# Substitutions in an antibody Fv against 14-3-3 epsilon

A lone cysteine sits beside a tryptophan and a valine on one helix of our target, 14-3-3 protein epsilon. The surrounding site is mostly helical and mixes nonpolar, polar and charged side chains.

Target sequence: MADREHFVYQAKLAEQAERYDEMVESMKSVAGKDVELTVEERNLLSVAYKNVIGARRASWRIISSIEQKEESKGGEDKLKMIREYRQTSNKRWVLICRFLS

Starting antibody Fv: VH: DVQLQESGPSLVKPSQTLSLTCSVTGDIDEYDEWSWIRKFPGNRLEYMGYVDFRGLAEYNPSLKSRISITRDTSKNQYYLDLNSVTTEDTATYYCANMELTYWGQGTLVTVSA VL: DIVLTQSPATLSVTPGNSVSLSCRASQSVDVFLHWYQQKSHESPRLLIKYIKKLESGIPSRFSGSGSGTDFTLSINSVETEDFGMYFCQQGQTDIPTFGGGTKLEIK

All structures and binding outcomes here are computed estimates, and none has been measured. Numbering runs sequentially along each chain. Each variant is compared with the template, the best design so far.

## Heavy-chain Y31->T

Q: What does heavy-chain Y31->T do in CDR-H1?

A: Computed binding goes up, and this variant becomes the template. The starting design has no reliable placement on the target, whereas the new threonine rests against target V94 and C97. A short, branched side chain may fit this helical surface better than a bulky ring.

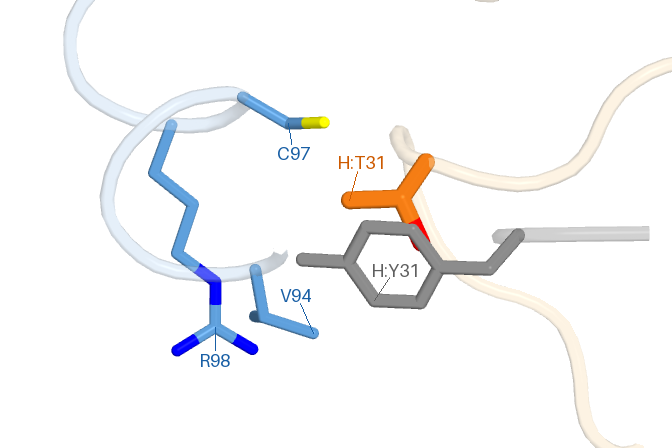
Heavy-chain Y31->T near target V94, C97 and R98, with the old side chain gray, the new one orange and target residues blue. Here and below, any dashes link polar atoms that lie close in one sampled model; some don't hold up in repeat predictions, and the text doesn't count them.

## Light-chain D94->W

Q: How does a large aromatic fare in CDR-L3, with light-chain D94->W?

A: Predicted affinity falls, so aspartate stays. It forms a salt bridge with target R61, which neutral tryptophan cannot reproduce, and the variant's position on the target becomes uncertain.

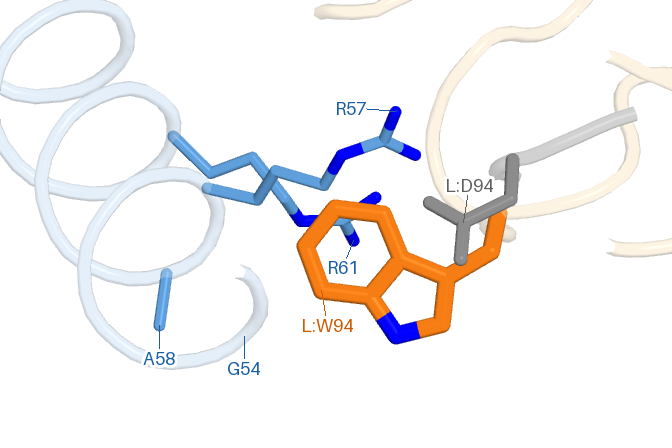
Light-chain D94->W near target R57, A58 and R61.

## Light-chain D94->F

Q: What about a smaller aromatic, light-chain D94->F?

A: It comes out behind in the prediction and is dropped. Phenylalanine also lacks a charge to pair with target R61, and no dependable complex emerges. Tryptophan's exceptional bulk is therefore probably not the whole explanation.

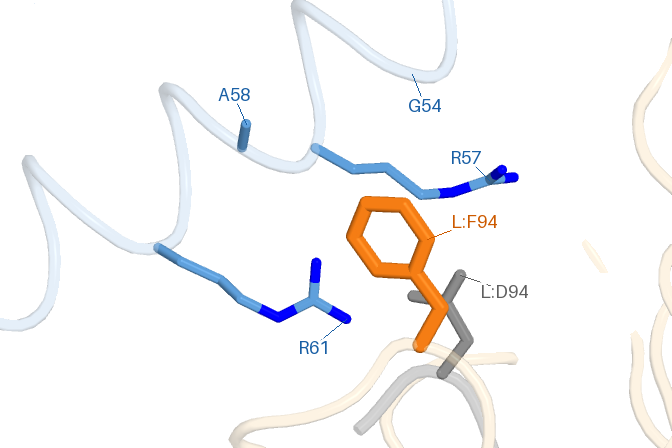
Light-chain D94->F near target R57, A58 and R61.

## Light-chain Y50->D

Q: What follows from putting an acid in CDR-L2, with light-chain Y50->D?

A: Computed binding goes down sharply, and the template stands. Tyrosine lies against target Q68, while the aspartate variant has no convincing placement. A short carboxylate probably cannot replace the ring's broad packing surface.

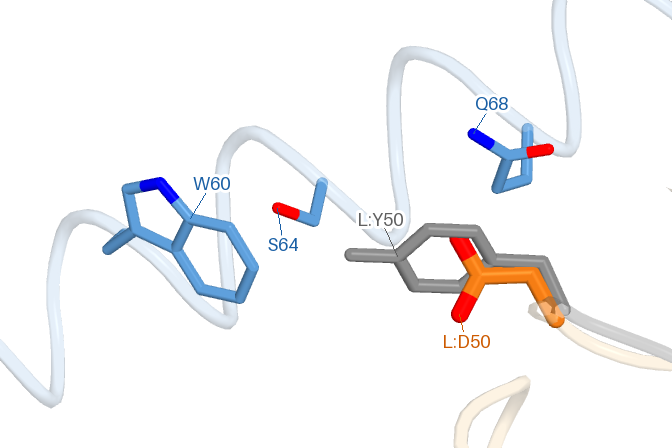
Light-chain Y50->D, laid onto the template's pose, near target W60, S64 and Q68.

## Heavy-chain T31->D

Q: How does heavy-chain T31->D, similar in size but charged, compare?

A: It is predicted to impair binding, so threonine remains. Its packing against target V94 and C97 gives way to an uncertain complex. Pressing a charge against these nonpolar neighbours is likely costly.

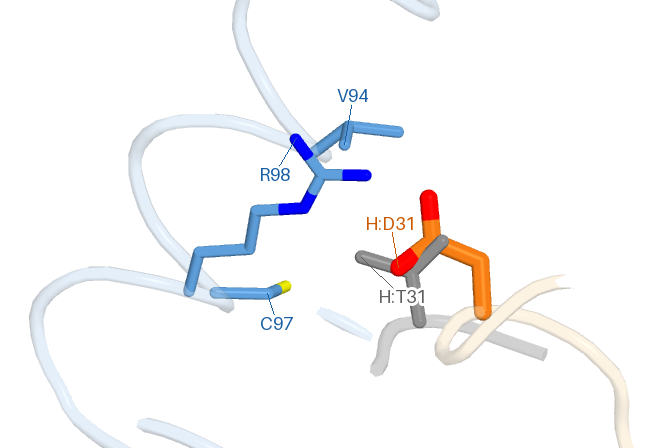
Heavy-chain T31->D near target V94, C97 and R98.

## Light-chain D94->H

Q: What does a polar ring do, with light-chain D94->H?

A: Predicted affinity falls, and we keep aspartate. Histidine can form hydrogen bonds but offers target R61 no negative charge, and the binding mode is unresolved. Together with the other rings tried here, this suggests that the salt bridge matters.

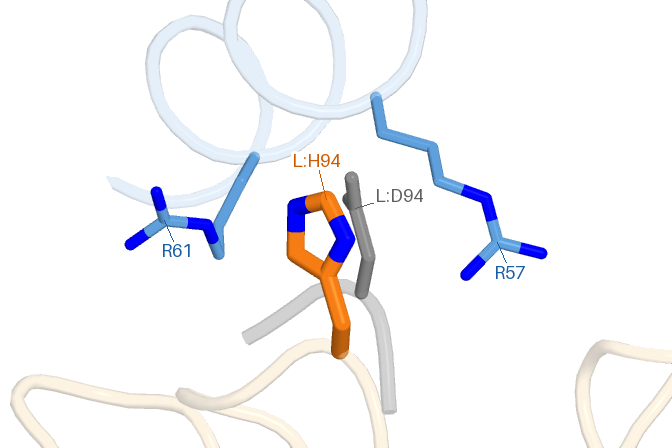
Light-chain D94->H near target R57 and R61.

## Light-chain F32->T

Q: What happens when CDR-L1 trades a ring for threonine, in light-chain F32->T?

A: The variant comes out far behind in the prediction and is discarded. Phenylalanine spreads over target R61, S64 and S65; with threonine, the Fv finds no clear position. Small serines may leave room that a flat ring fills well.

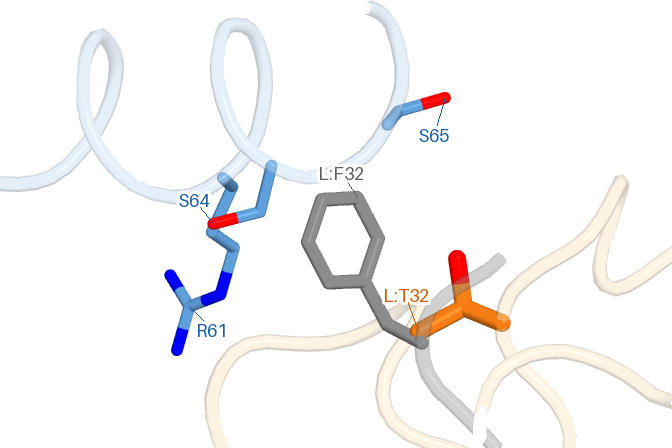
Light-chain F32->T near target R61, S64 and S65.

## Heavy-chain F53->Y

Q: What does an added hydroxyl do in CDR-H2, with heavy-chain F53->Y?

A: Computed binding goes down, leaving the template unchanged. Phenylalanine nestles among target I53, W93 and C97, whereas the tyrosine variant cannot be placed reliably. The hydroxyl may crowd this nonpolar patch or lack a hydrogen-bond partner there.

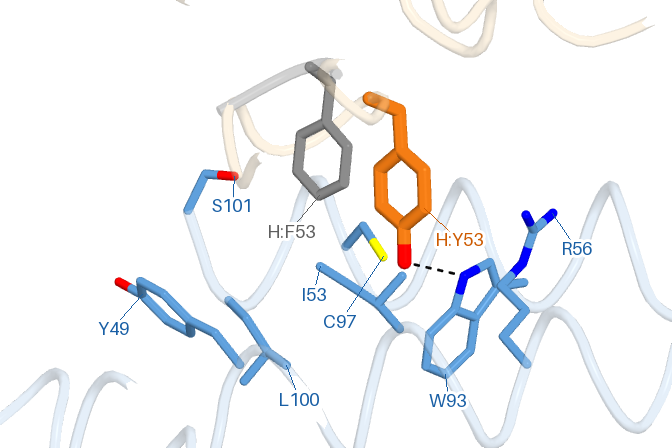
Heavy-chain F53->Y near target Y49, I53, W93, C97 and L100.

## Light-chain F32->W

Q: How does a larger ring fare, with light-chain F32->W?

A: Predicted affinity falls steeply, so phenylalanine stays. No trustworthy arrangement replaces its contacts with target R61, S64 and S65. Aromatic character alone seems insufficient, and tryptophan may be too wide.

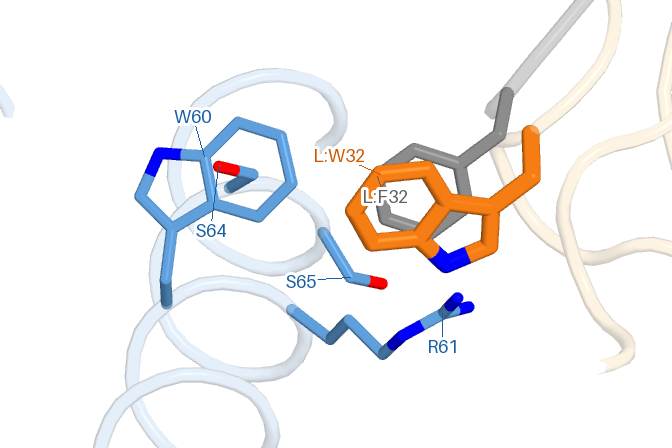
Light-chain F32->W near target W60, R61, S64 and S65.

## Light-chain K52->R

Q: What comes of exchanging positive residues in CDR-L2, with light-chain K52->R?

A: Computed binding is about the same, and lysine is retained. Lysine hydrogen-bonds to target S72, while arginine only grazes it. That hydrogen bond probably contributes little.

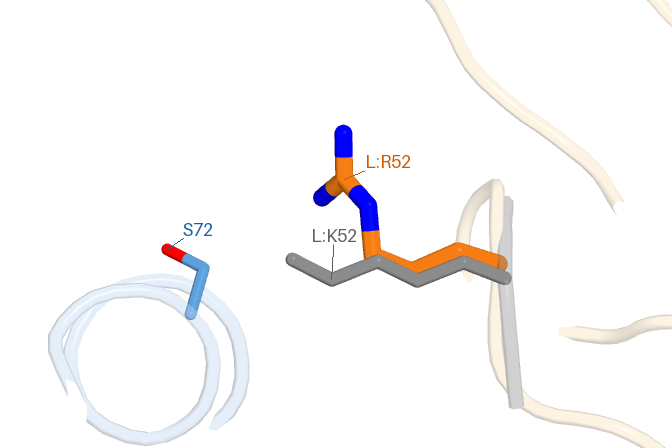
Light-chain K52->R near target S72.

## Light-chain V31->I

Q: What does one extra carbon do in CDR-L1, with light-chain V31->I?

A: It is predicted to impair binding severely, and valine stays. Valine fits against target S65, Q68 and K69, but isoleucine leaves the complex ill defined. The space may be too snug for even this conservative substitution.

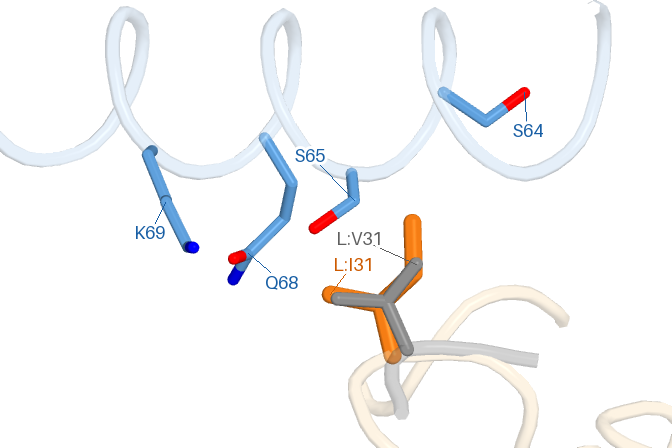
Light-chain V31->I near target S64, S65, Q68 and K69.

## Light-chain F32->M

Q: How does a flexible nonpolar side chain compare, with light-chain F32->M?

A: It comes out behind in the prediction and is set aside. The ring's packing on target R61, S64 and S65 again has no reliable counterpart. The loss is smaller than with threonine or tryptophan, perhaps because methionine approximates phenylalanine's size and greasiness without its flat shape.

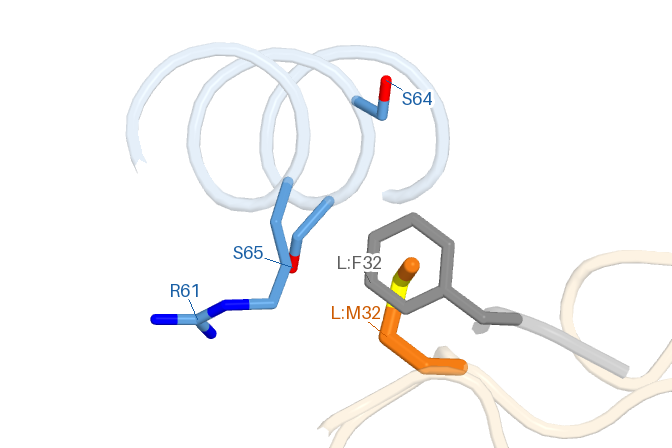
Light-chain F32->M near target R61, S64 and S65.

## Light-chain Y50->H

Q: What happens when one ring replaces another, in light-chain Y50->H?

A: Computed binding goes down by a wide margin, so tyrosine remains against target Q68. With histidine, the Fv's placement is doubtful. Like aspartate, it is smaller and more polar, suggesting that this position needs tyrosine's larger surface.

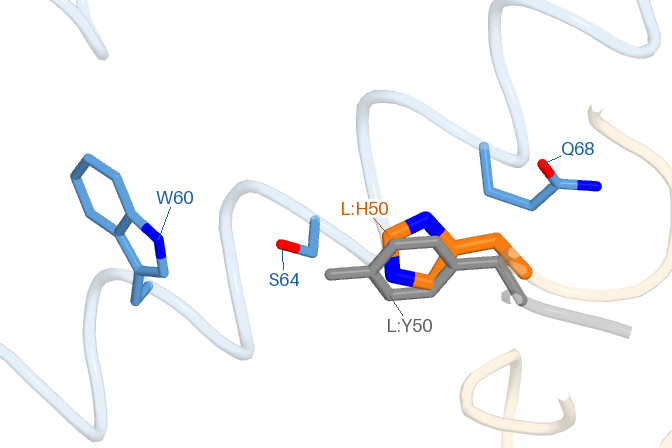
Light-chain Y50->H near target W60, S64 and Q68.

## Heavy-chain R54->M

Q: What does removing a charge from CDR-H2 do, with heavy-chain R54->M?

A: Predicted affinity rises, giving a new template. Arginine touches target Y49 and L100 and hydrogen-bonds to the L100 backbone. Methionine keeps the packing without that bond. A neutral side chain plausibly suits these nonpolar neighbours, especially on a site already rich in positive charge.

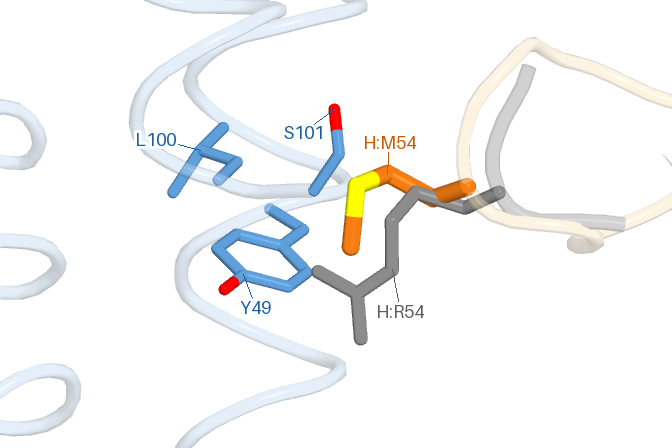
Heavy-chain R54->M near target Y49, L100 and S101.

## Light-chain G91->D

Q: What does adding an acid to CDR-L3 do, with light-chain G91->D?

A: Predicted affinity holds roughly level, and glycine is kept. Both residues hydrogen-bond to target R61 through their backbone, and the new carboxylate gains no contact, which may explain the tie.

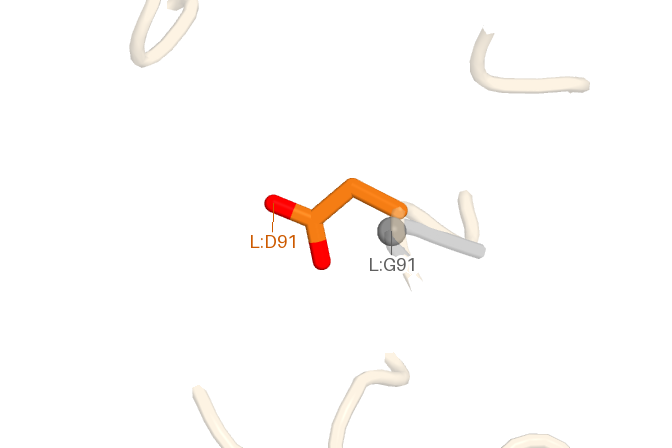
Light-chain G91->D, with no target residue close enough to be drawn.

## Heavy-chain M54->F

Q: How does a rigid ring compare with a flexible side chain, in heavy-chain M54->F?

A: It is predicted to improve binding and is carried forward. Phenylalanine keeps methionine's contacts with target Y49 and L100 and also reaches target I53. Elsewhere, heavy-chain E58 gains a salt bridge with target K50. Both broader packing and the new charge pair may contribute.

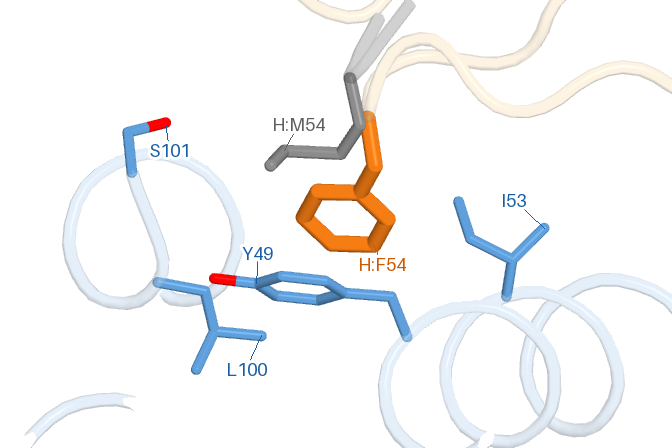
Heavy-chain M54->F near target Y49, I53 and L100.

## Heavy-chain F53->V

Q: What happens when the neighbouring side chain shrinks, with heavy-chain F53->V?

A: The variant comes out ahead in the prediction and becomes the template. In the preceding template, heavy-chain F53 touches only target C97, whereas valine meets target I53 as well. Heavy-chain F54 also gains contact with target C97, and heavy-chain Y50 gains a hydrogen bond to target R57. Removing one of the adjacent rings may let the loop settle closer.

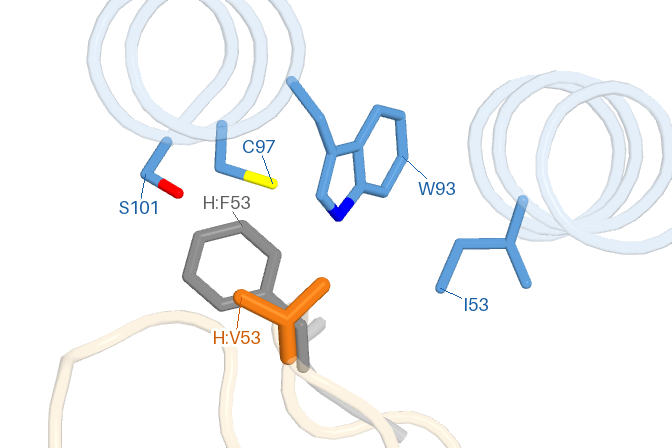
Heavy-chain F53->V near target I53, W93 and C97.

## The resulting design

The best design carries heavy-chain Y31->T + F53->V + R54->F, the last reached through methionine, with the light chain unchanged. It comes out far ahead of the start in the prediction, and its interface is modelled with confidence.

Final sequences: VH: DVQLQESGPSLVKPSQTLSLTCSVTGDIDETDEWSWIRKFPGNRLEYMGYVDVFGLAEYNPSLKSRISITRDTSKNQYYLDLNSVTTEDTATYYCANMELTYWGQGTLVTVSA VL: DIVLTQSPATLSVTPGNSVSLSCRASQSVDVFLHWYQQKSHESPRLLIKYIKKLESGIPSRFSGSGSGTDFTLSINSVETEDFGMYFCQQGQTDIPTFGGGTKLEIK

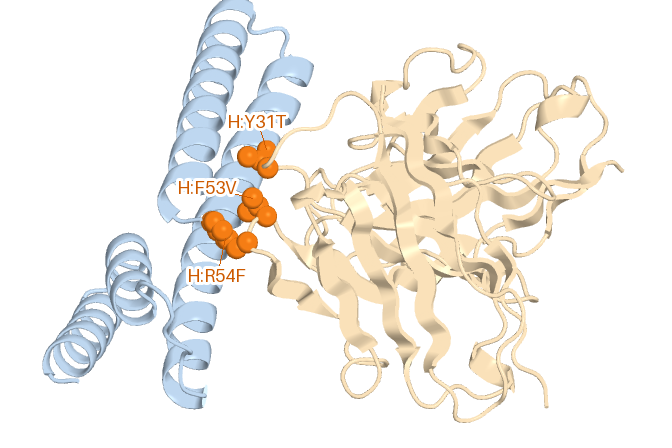
The whole final complex, with the target pale blue, the binder pale orange and side chains that differ from the start as orange spheres.

## What this target wants

On the nonpolar patch of target Y49, I53, W93, V94, C97 and L100, the predictions favor uncharged side chains of complementary size: compact heavy-chain T31 and V53, with aromatic heavy-chain F54.

Opposite the target's positive residues, they favor acids. Light-chain D94 pairs with target R61, which also bonds to the backbone of light-chain G91, Q92 and T93. Heavy-chain E30, E33 and E58 pair with target R98, R57 and K50 respectively, and light-chain D30 with target K69, although no substitution tests these acids.

Along the target helix from R61 to K69, the predictions favor a close fit: small, branched light-chain V31 and the rings of light-chain F32 and Y50. They argue against resizing these residues, replacing light-chain D94 with a ring, or placing tyrosine or aspartate at heavy-chain 31, tyrosine at heavy-chain 53 or arginine at heavy-chain 54.